# Nanobody substitutions against a RidA family protein

The target is a RidA family protein from Alphaproteobacteria: MPDDERVKALFTEWGFSDAVVTGDTVYLSGVVAALRPGETDLKLAYTRAMDRLGIILGRAGVTWDDVVEMTTYHTDIPGQMPTFKEVKHLYVKAPFPAWTAIGITRLVPDNGITEIKLVAKLPKKKDGSGTP

The starting nanobody, numbered sequentially along its chain, is: QVQLVESGGGLVQAGGSLRLSCAASGYNLDGDDVGWFRQAPGKEREGVAAMIERFDIDLYADSVKGRFTISRDKGKNTVYLQMDSLKPEDTATYYCAAVFKIRNKGLSGHWGQGTQVTVSS

The predicted pose of the binder on its target:
Amino acid sequence: MPDDERVKALFTEWGFSDAVVTGDTVYLSGVVAALRPGETDLKLAYTRAMDRLGIILGRAGVTWDDVVEMTTYHTDIPGQMPTFKEVKHLYVKAPFPAWTAIGITRLVPDNGITEIKLVAKLPKKKDGSGTP
Amino acid sequence: QVQLVESGGGLVQAGGSLRLSCAASGYNLDGDDVGWFRQAPGKEREGVAAMIERFDIDLYADSVKGRFTISRDKGKNTVYLQMDSLKPEDTATYYCAAVFKIRNKGLSGHWGQGTQVTVSS
Repeated sequence: MPDDERVKALFTEWGFSDAVVTGDTVYLSGVVAALRPGETDLKLAYTRAMDRLGIILGRAGVTWDDVVEMTTYHTDIPGQMPTFKEVKHLYVKAPFPAWTAIGITRLVPDNGITEIKLVAKLPKKKDGSGTP
Repeated sequence: QVQLVESGGGLVQAGGSLRLSCAASGYNLDGDDVGWFRQAPGKEREGVAAMIERFDIDLYADSVKGRFTISRDKGKNTVYLQMDSLKPEDTATYYCAAVFKIRNKGLSGHWGQGTQVTVSS
């Protein structure tokens, strides 16, 4: 079996892509911010998740400025939202994406606090400046 | 040029420990799912441990749970497998792998060349 097929089989058990590019739209799979053992600072979990989203965005050919929609799923909105907003402001700048935030019972990992789902648009070439 | 290079294998007595390293060059592992796999002679390659990035979780084969620990150092672009309480049945060639998938743009999958671990009784 070719090595790349073997890698696909071993890592496809969860059945998802990191992102899907279709037309001019990029749909990212949700990324979970989670506390690691002994960790109590929510900023650390959020920063790791936002950095990871930045990597996925970059590999898909977009940036945070290209994000048009953000959905966030929180296990404890009153306890988590102030810190989430603080960290989010380091990455998400005006003009802001559409944002939905909702409370949920739990995430896939036991120590997950927030899952972040993004949709972005590939930038258009302007006025023929992008040449052929 | 992308390379994953395993190191840290060798011969060890049962009950002993080894730490395997997998250093990447020409490629940034941040954002990839990473894992360790092993293959003993006459057996199929099997998954040993994996880090699933989007969930920030670690997965282990039942045969190694509690004895092996996967970790990474993003600053060194390196993945580790700490192997404690080693048994003769852990004898195998160990491979690291990294995977990133963007549907309709591409799949990036990389394997190391492997490092031998031999556990004597």

All structures and binding outcomes here are computed predictions, not measurements.

1. Do G35P and D56T together weaken or strengthen predicted binding? They weaken it greatly, so the starting design remains the template, the best design so far. Binder Gly35 in CDR1 only grazes target Phe11, while Asp56 in CDR2 forms a salt bridge with target Arg36. The variant has no reliably modelled pose. Proline may distort the backbone and threonine removes a charge, but their effects cannot be separated.

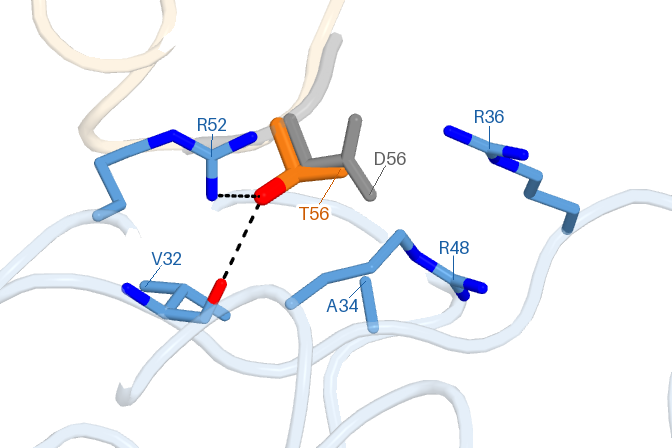
D56T is shown near target Arg36, Arg48 and Arg52, with the old side chain gray, the new one orange and target residues blue. Throughout, dashed lines are the polar contacts of just the one model drawn; the text goes by what most predictions agree on, which may be fewer bonds.

2. Does R103Y in CDR3 bring about stronger predicted binding than the template's? No, binding weakens, and the substitution is dropped. Both side chains rest against target Val20, and the backbone keeps its hydrogen bonds to Ala19 and Val21 of that strand. These unchanged contacts do not explain the loss.

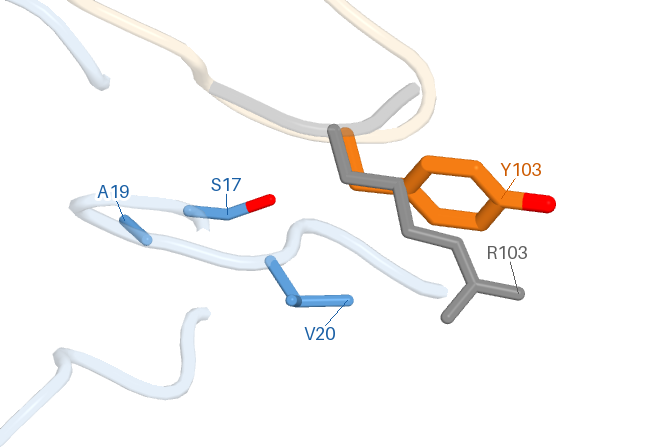
R103Y is shown with target Ser17, Ala19 and Val20.

3. Is the L59Q variant expected to keep, gain or lose binding? It is likely to gain, and becomes the template. Binder Leu59 in CDR2 hardly reaches target Trp14. Glutamine hydrogen-bonds to Trp14, Glu13 and the backbone of Leu10, suggesting that an amide suits the polar groups of this helix better than a hydrocarbon does. Binder Asp33 also gains a salt bridge with target Arg52, though some packing elsewhere is lost.

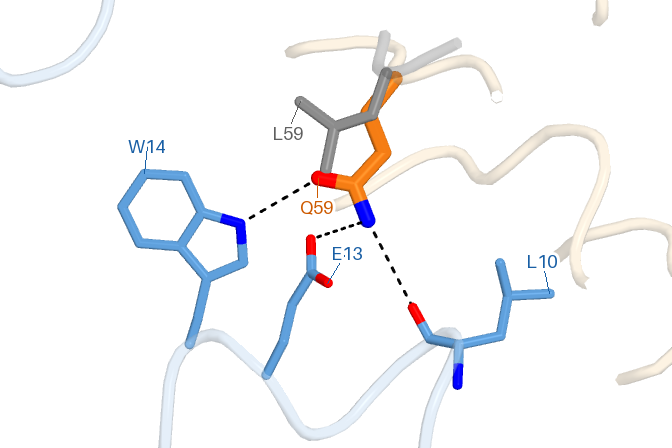
L59Q is shown with target Leu10, Glu13 and Trp14.

4. Does the I102L variant lose or gain predicted affinity relative to the template? Neither, and Ile102 stays. This CDR3 isoleucine lies against target Ala19, Arg59 and Ala60, whereas leucine keeps only Ala19. The position appears to tolerate a similarly sized hydrophobic side chain despite the reduced contact.

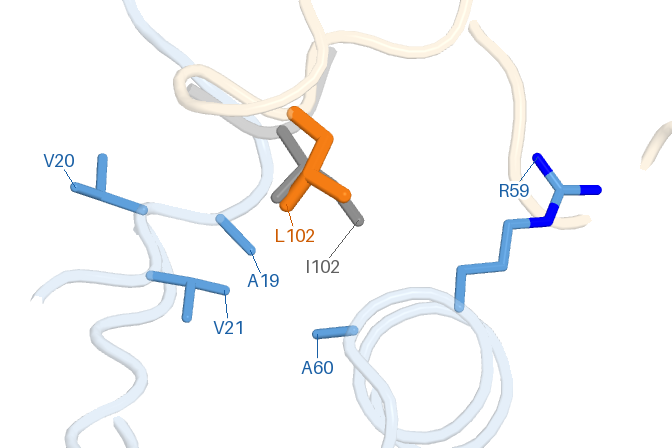
I102L is shown with target Ala19, Arg59 and Ala60.

5. Does F55Y in CDR2 reduce predicted binding? Yes, it does, and Phe55 is retained. The phenylalanine sits against target Trp14 and Val108. Tyrosine adds Val32 and Pro109, but binder Ile52 loses contact with target Phe16, and Ile57 with Trp14. The hydroxyl may fit this hydrophobic patch poorly and unsettle its neighbors.

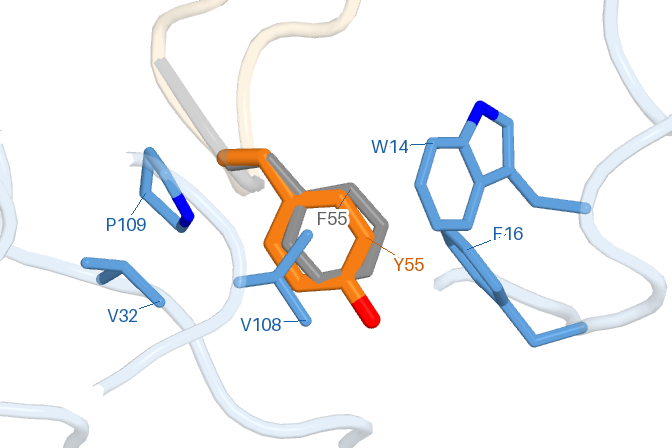
F55Y is shown with target Trp14, Val32, Val108 and Pro109.

6. Does I57M in CDR2 weaken or strengthen modelled binding? It strengthens it, and this variant is the new template. Both residues touch target Trp14 and Pro109, but with methionine, binder Phe55 regains contact with Pro109. A flexible, unbranched side chain may let the hydrophobic cluster settle more snugly.

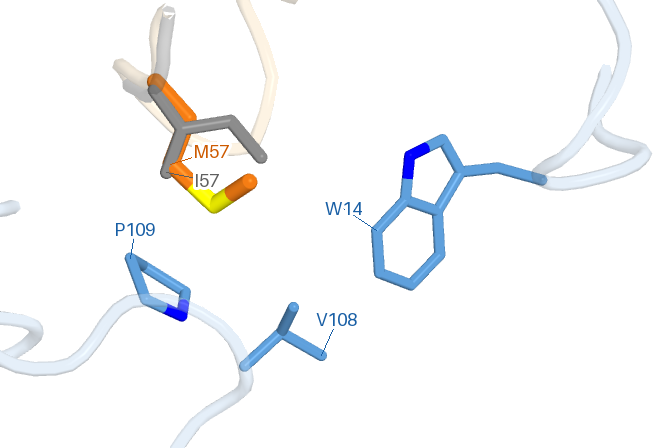
I57M is shown with target Trp14, Val108 and Pro109.

7. Do K101T and L107R, both in CDR3, bring about stronger predicted binding? Yes, and both are carried forward. Like lysine, Thr101 touches target Ser17 and makes backbone hydrogen bonds with Asp18 and Ala19. Leu107 leans on target Lys8, while Arg107 finds no lasting partner. Elsewhere, binder Phe37 and Val99 gain contact with target Leu10 and Val7 respectively, and binder Lys105 hydrogen-bonds to the target's Ala60 backbone. Threonine's preference for extended backbones may help, but neither substitution can be credited alone.

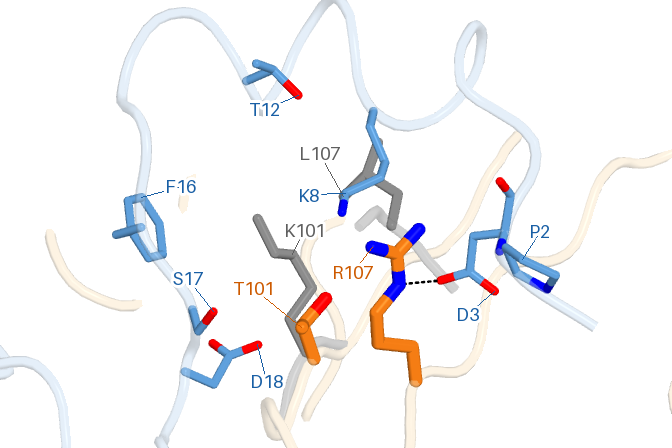
K101T and L107R are shown with target Lys8, Ser17 and Asp18.

8. Is the variant with G31W and D33Y in CDR1 expected to keep, gain or lose binding? It is likely to lose heavily, and is discarded. The Gly31 backbone hydrogen-bonds to target Arg52; tryptophan trades that bond for packing against Asp51, Arg52 and Ile55. Asp33 touches target Phe11 and lies near the like-charged Asp18; tyrosine keeps Phe11, adds Phe16 and hydrogen-bonds to Asp18. However, binder Asn28, Ile52 and Lys105 lose contacts, so the added bulk may displace the surrounding loops.

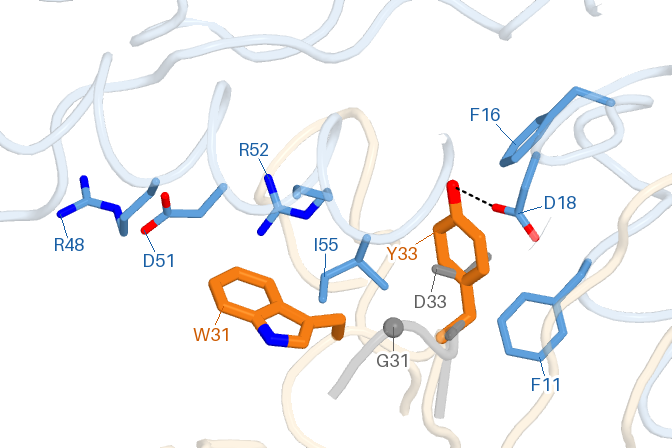
G31W and D33Y are shown with target Phe11, Asp18, Arg52 and Ile55.

9. Does the R107Q variant lose or gain predicted affinity? Neither, so the template keeps Arg107. Neither side chain holds a steady target contact from this CDR3 position, although binder Lys105 loses its hydrogen bond to target Ala60. A positive charge at 107 therefore seems unnecessary.

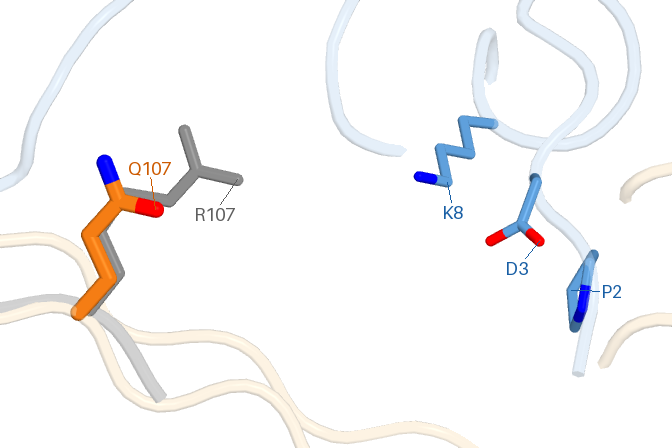
R107Q is shown with target Pro2, Asp3 and Lys8.

10. Does R54F in CDR2 reduce predicted binding? Yes, sharply, and Arg54 stays. The arginine lies along target Phe16, Ser29 and Val31, hydrogen-bonds to the Gly30 backbone and forms a salt bridge with Glu115. Phenylalanine still packs in the site and keeps the backbone bond to Val32, but makes neither polar side-chain interaction. Binder Ile52, Gln59 and Thr101 lose contacts too. This site evidently favors a long side chain with a positive, hydrogen-donating tip.

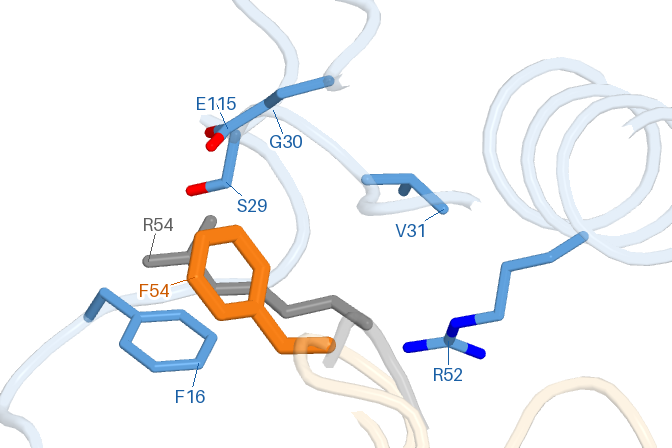
R54F is shown with target Phe16, Ser29, Gly30, Val31 and Glu115.

11. Do F55H and D56G in CDR2 weaken or strengthen predicted binding? They weaken it greatly, and neither is kept. Histidine touches only target Phe16, giving up phenylalanine's contacts with Trp14, Val108 and Pro109. Glycine merely brushes Pro109 and forfeits aspartate's salt bridges with target Arg36 and Arg48. Either loss could matter, and new salt bridges elsewhere apparently fail to compensate.

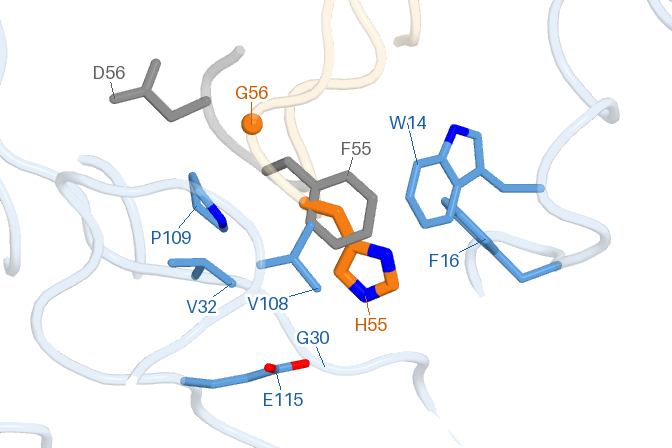
F55H and D56G are shown with target Trp14, Phe16, Val108 and Pro109.

12. Do G31S in CDR1 and S108A in CDR3 bring about stronger predicted binding? No, binding weakens, and the template stands. Ser31 keeps the backbone bond to target Arg52 and adds contact with Ile55, while neither residue at binder position 108 engages the target steadily. Binder Tyr27 loses its hydrogen bond to target Arg59, Asp56 its salt bridge to Arg48, and Lys105 its bond to Ala60. Even a small side chain at 31 may shift the loop, though S108A could contribute.

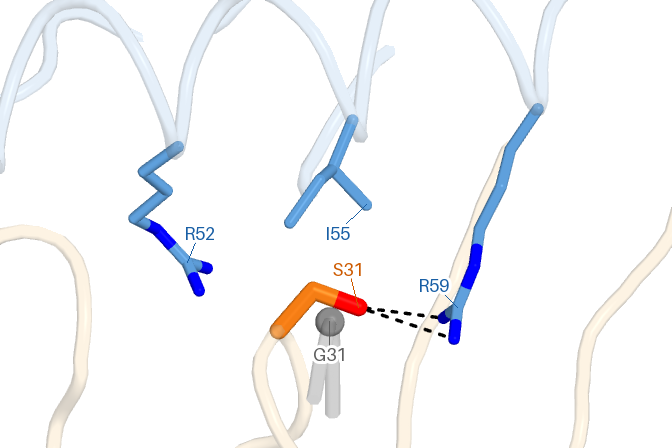
G31S is shown with target Arg52, Ile55 and Arg59.

13. Is the G109L variant expected to keep, gain or lose binding? It is likely to keep it, and is not adopted. Neither residue at this CDR3 position makes a lasting target contact. Binder Phe37 and Ala97 lose contact with target Leu10 and Val7 respectively, while binder Arg45 moves away from the like-charged target Arg6. These changes may offset each other.

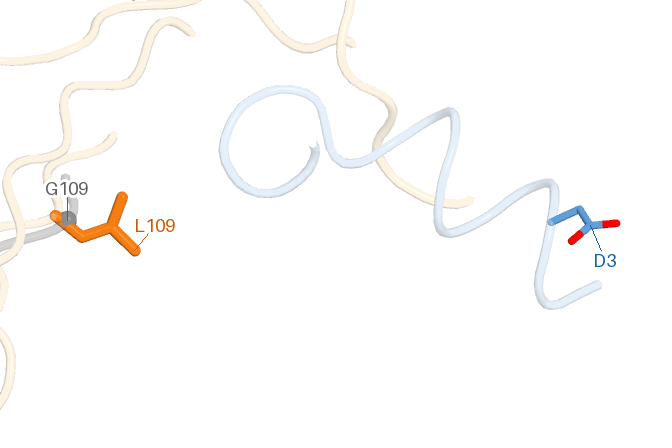
G109L is shown with target Asp3.

14. Does the M51I variant lose or gain predicted affinity? Neither, and Met51 remains. This CDR2 methionine only skims target Phe11, and isoleucine has no steady contact, so the position seems peripheral. Binder Ala97 and Val99 lose contact with target Val7 at no evident cost.

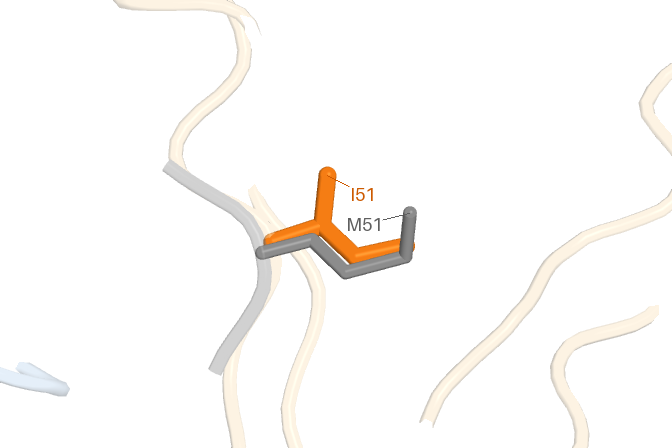
M51I is shown with no target residue close enough to be drawn.

15. Do G31Y in CDR1 and K105E in CDR3 reduce predicted binding? Yes, and both are dropped. Tyr31 preserves the backbone bond to target Arg52 and adds packing against Arg52 and Ile55. Lys105 touches target Val21 and Ala60 and hydrogen-bonds to the Ala60 backbone, whereas glutamate, which cannot donate that bond, keeps only Val21. Every variant replacing Gly31 fares worse, but each carries a second substitution, so a need for glycine remains an inference.

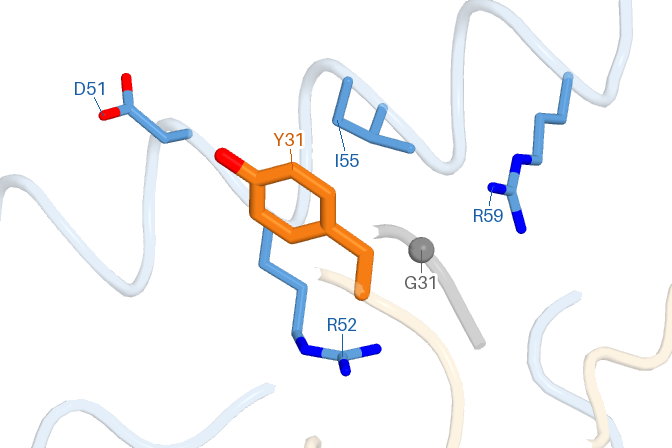
G31Y is shown with target Asp51, Arg52, Ile55 and Arg59.

The best design combines I57M, L59Q, K101T and L107R, and is predicted to bind far better than the start, with a confidently modelled interface: QVQLVESGGGLVQAGGSLRLSCAASGYNLDGDDVGWFRQAPGKEREGVAAMIERFDMDQYADSVKGRFTISRDKGKNTVYLQMDSLKPEDTATYYCAAVFTIRNKGRSGHWGQGTQVTVSS

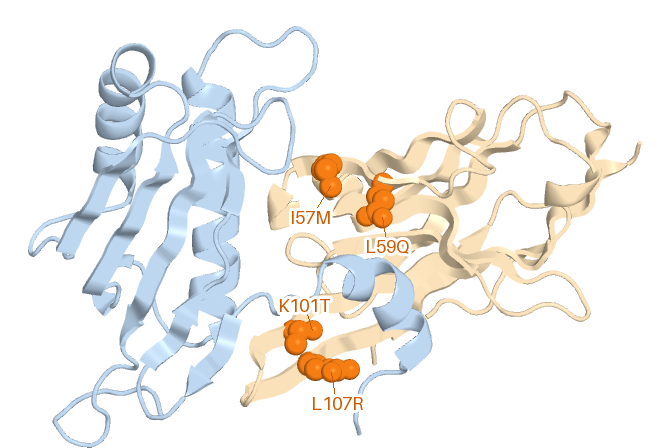
The final complex is shown with the target pale blue, the binder pale orange and the side chains that differ from the start as orange spheres.

The predictions favor a binder that meets this target's charges while covering its hydrophobic patches. In CDR2, that means Arg54 reaching target Glu115 and Gly30, and acidic Asp56 facing target Arg36 and Arg48. Nonpolar Phe55 and flexible Met57 suit the patch around target Trp14 and Pro109, while Gln59 offers Trp14 a hydrogen bond. Binder Phe37, Ala50, Ile52 and Val99 cover the target's Val7, Leu10 and Phe11 with hydrophobic side chains.

In CDR3, the models favor backbone pairing of residues 101 and 103 with target Asp18, Ala19 and Val21, with isoleucine or leucine at 102 and arginine rather than tyrosine at 103. In CDR1, they pair Asp32 with target Arg59 and tentatively favor glycine at 31. Binder positions 51, 107 and 109 tolerate the single substitutions tried.

The predictions argue against phenylalanine at binder position 54 and more polar rings at 55. Less certainly, since these come paired with other changes, they disfavor proline at 35, bulk at 31 and 33, loss of the acid at 56 and charge reversal at 105. Extra contacts at one residue are a poor guide when neighboring residues lose theirs.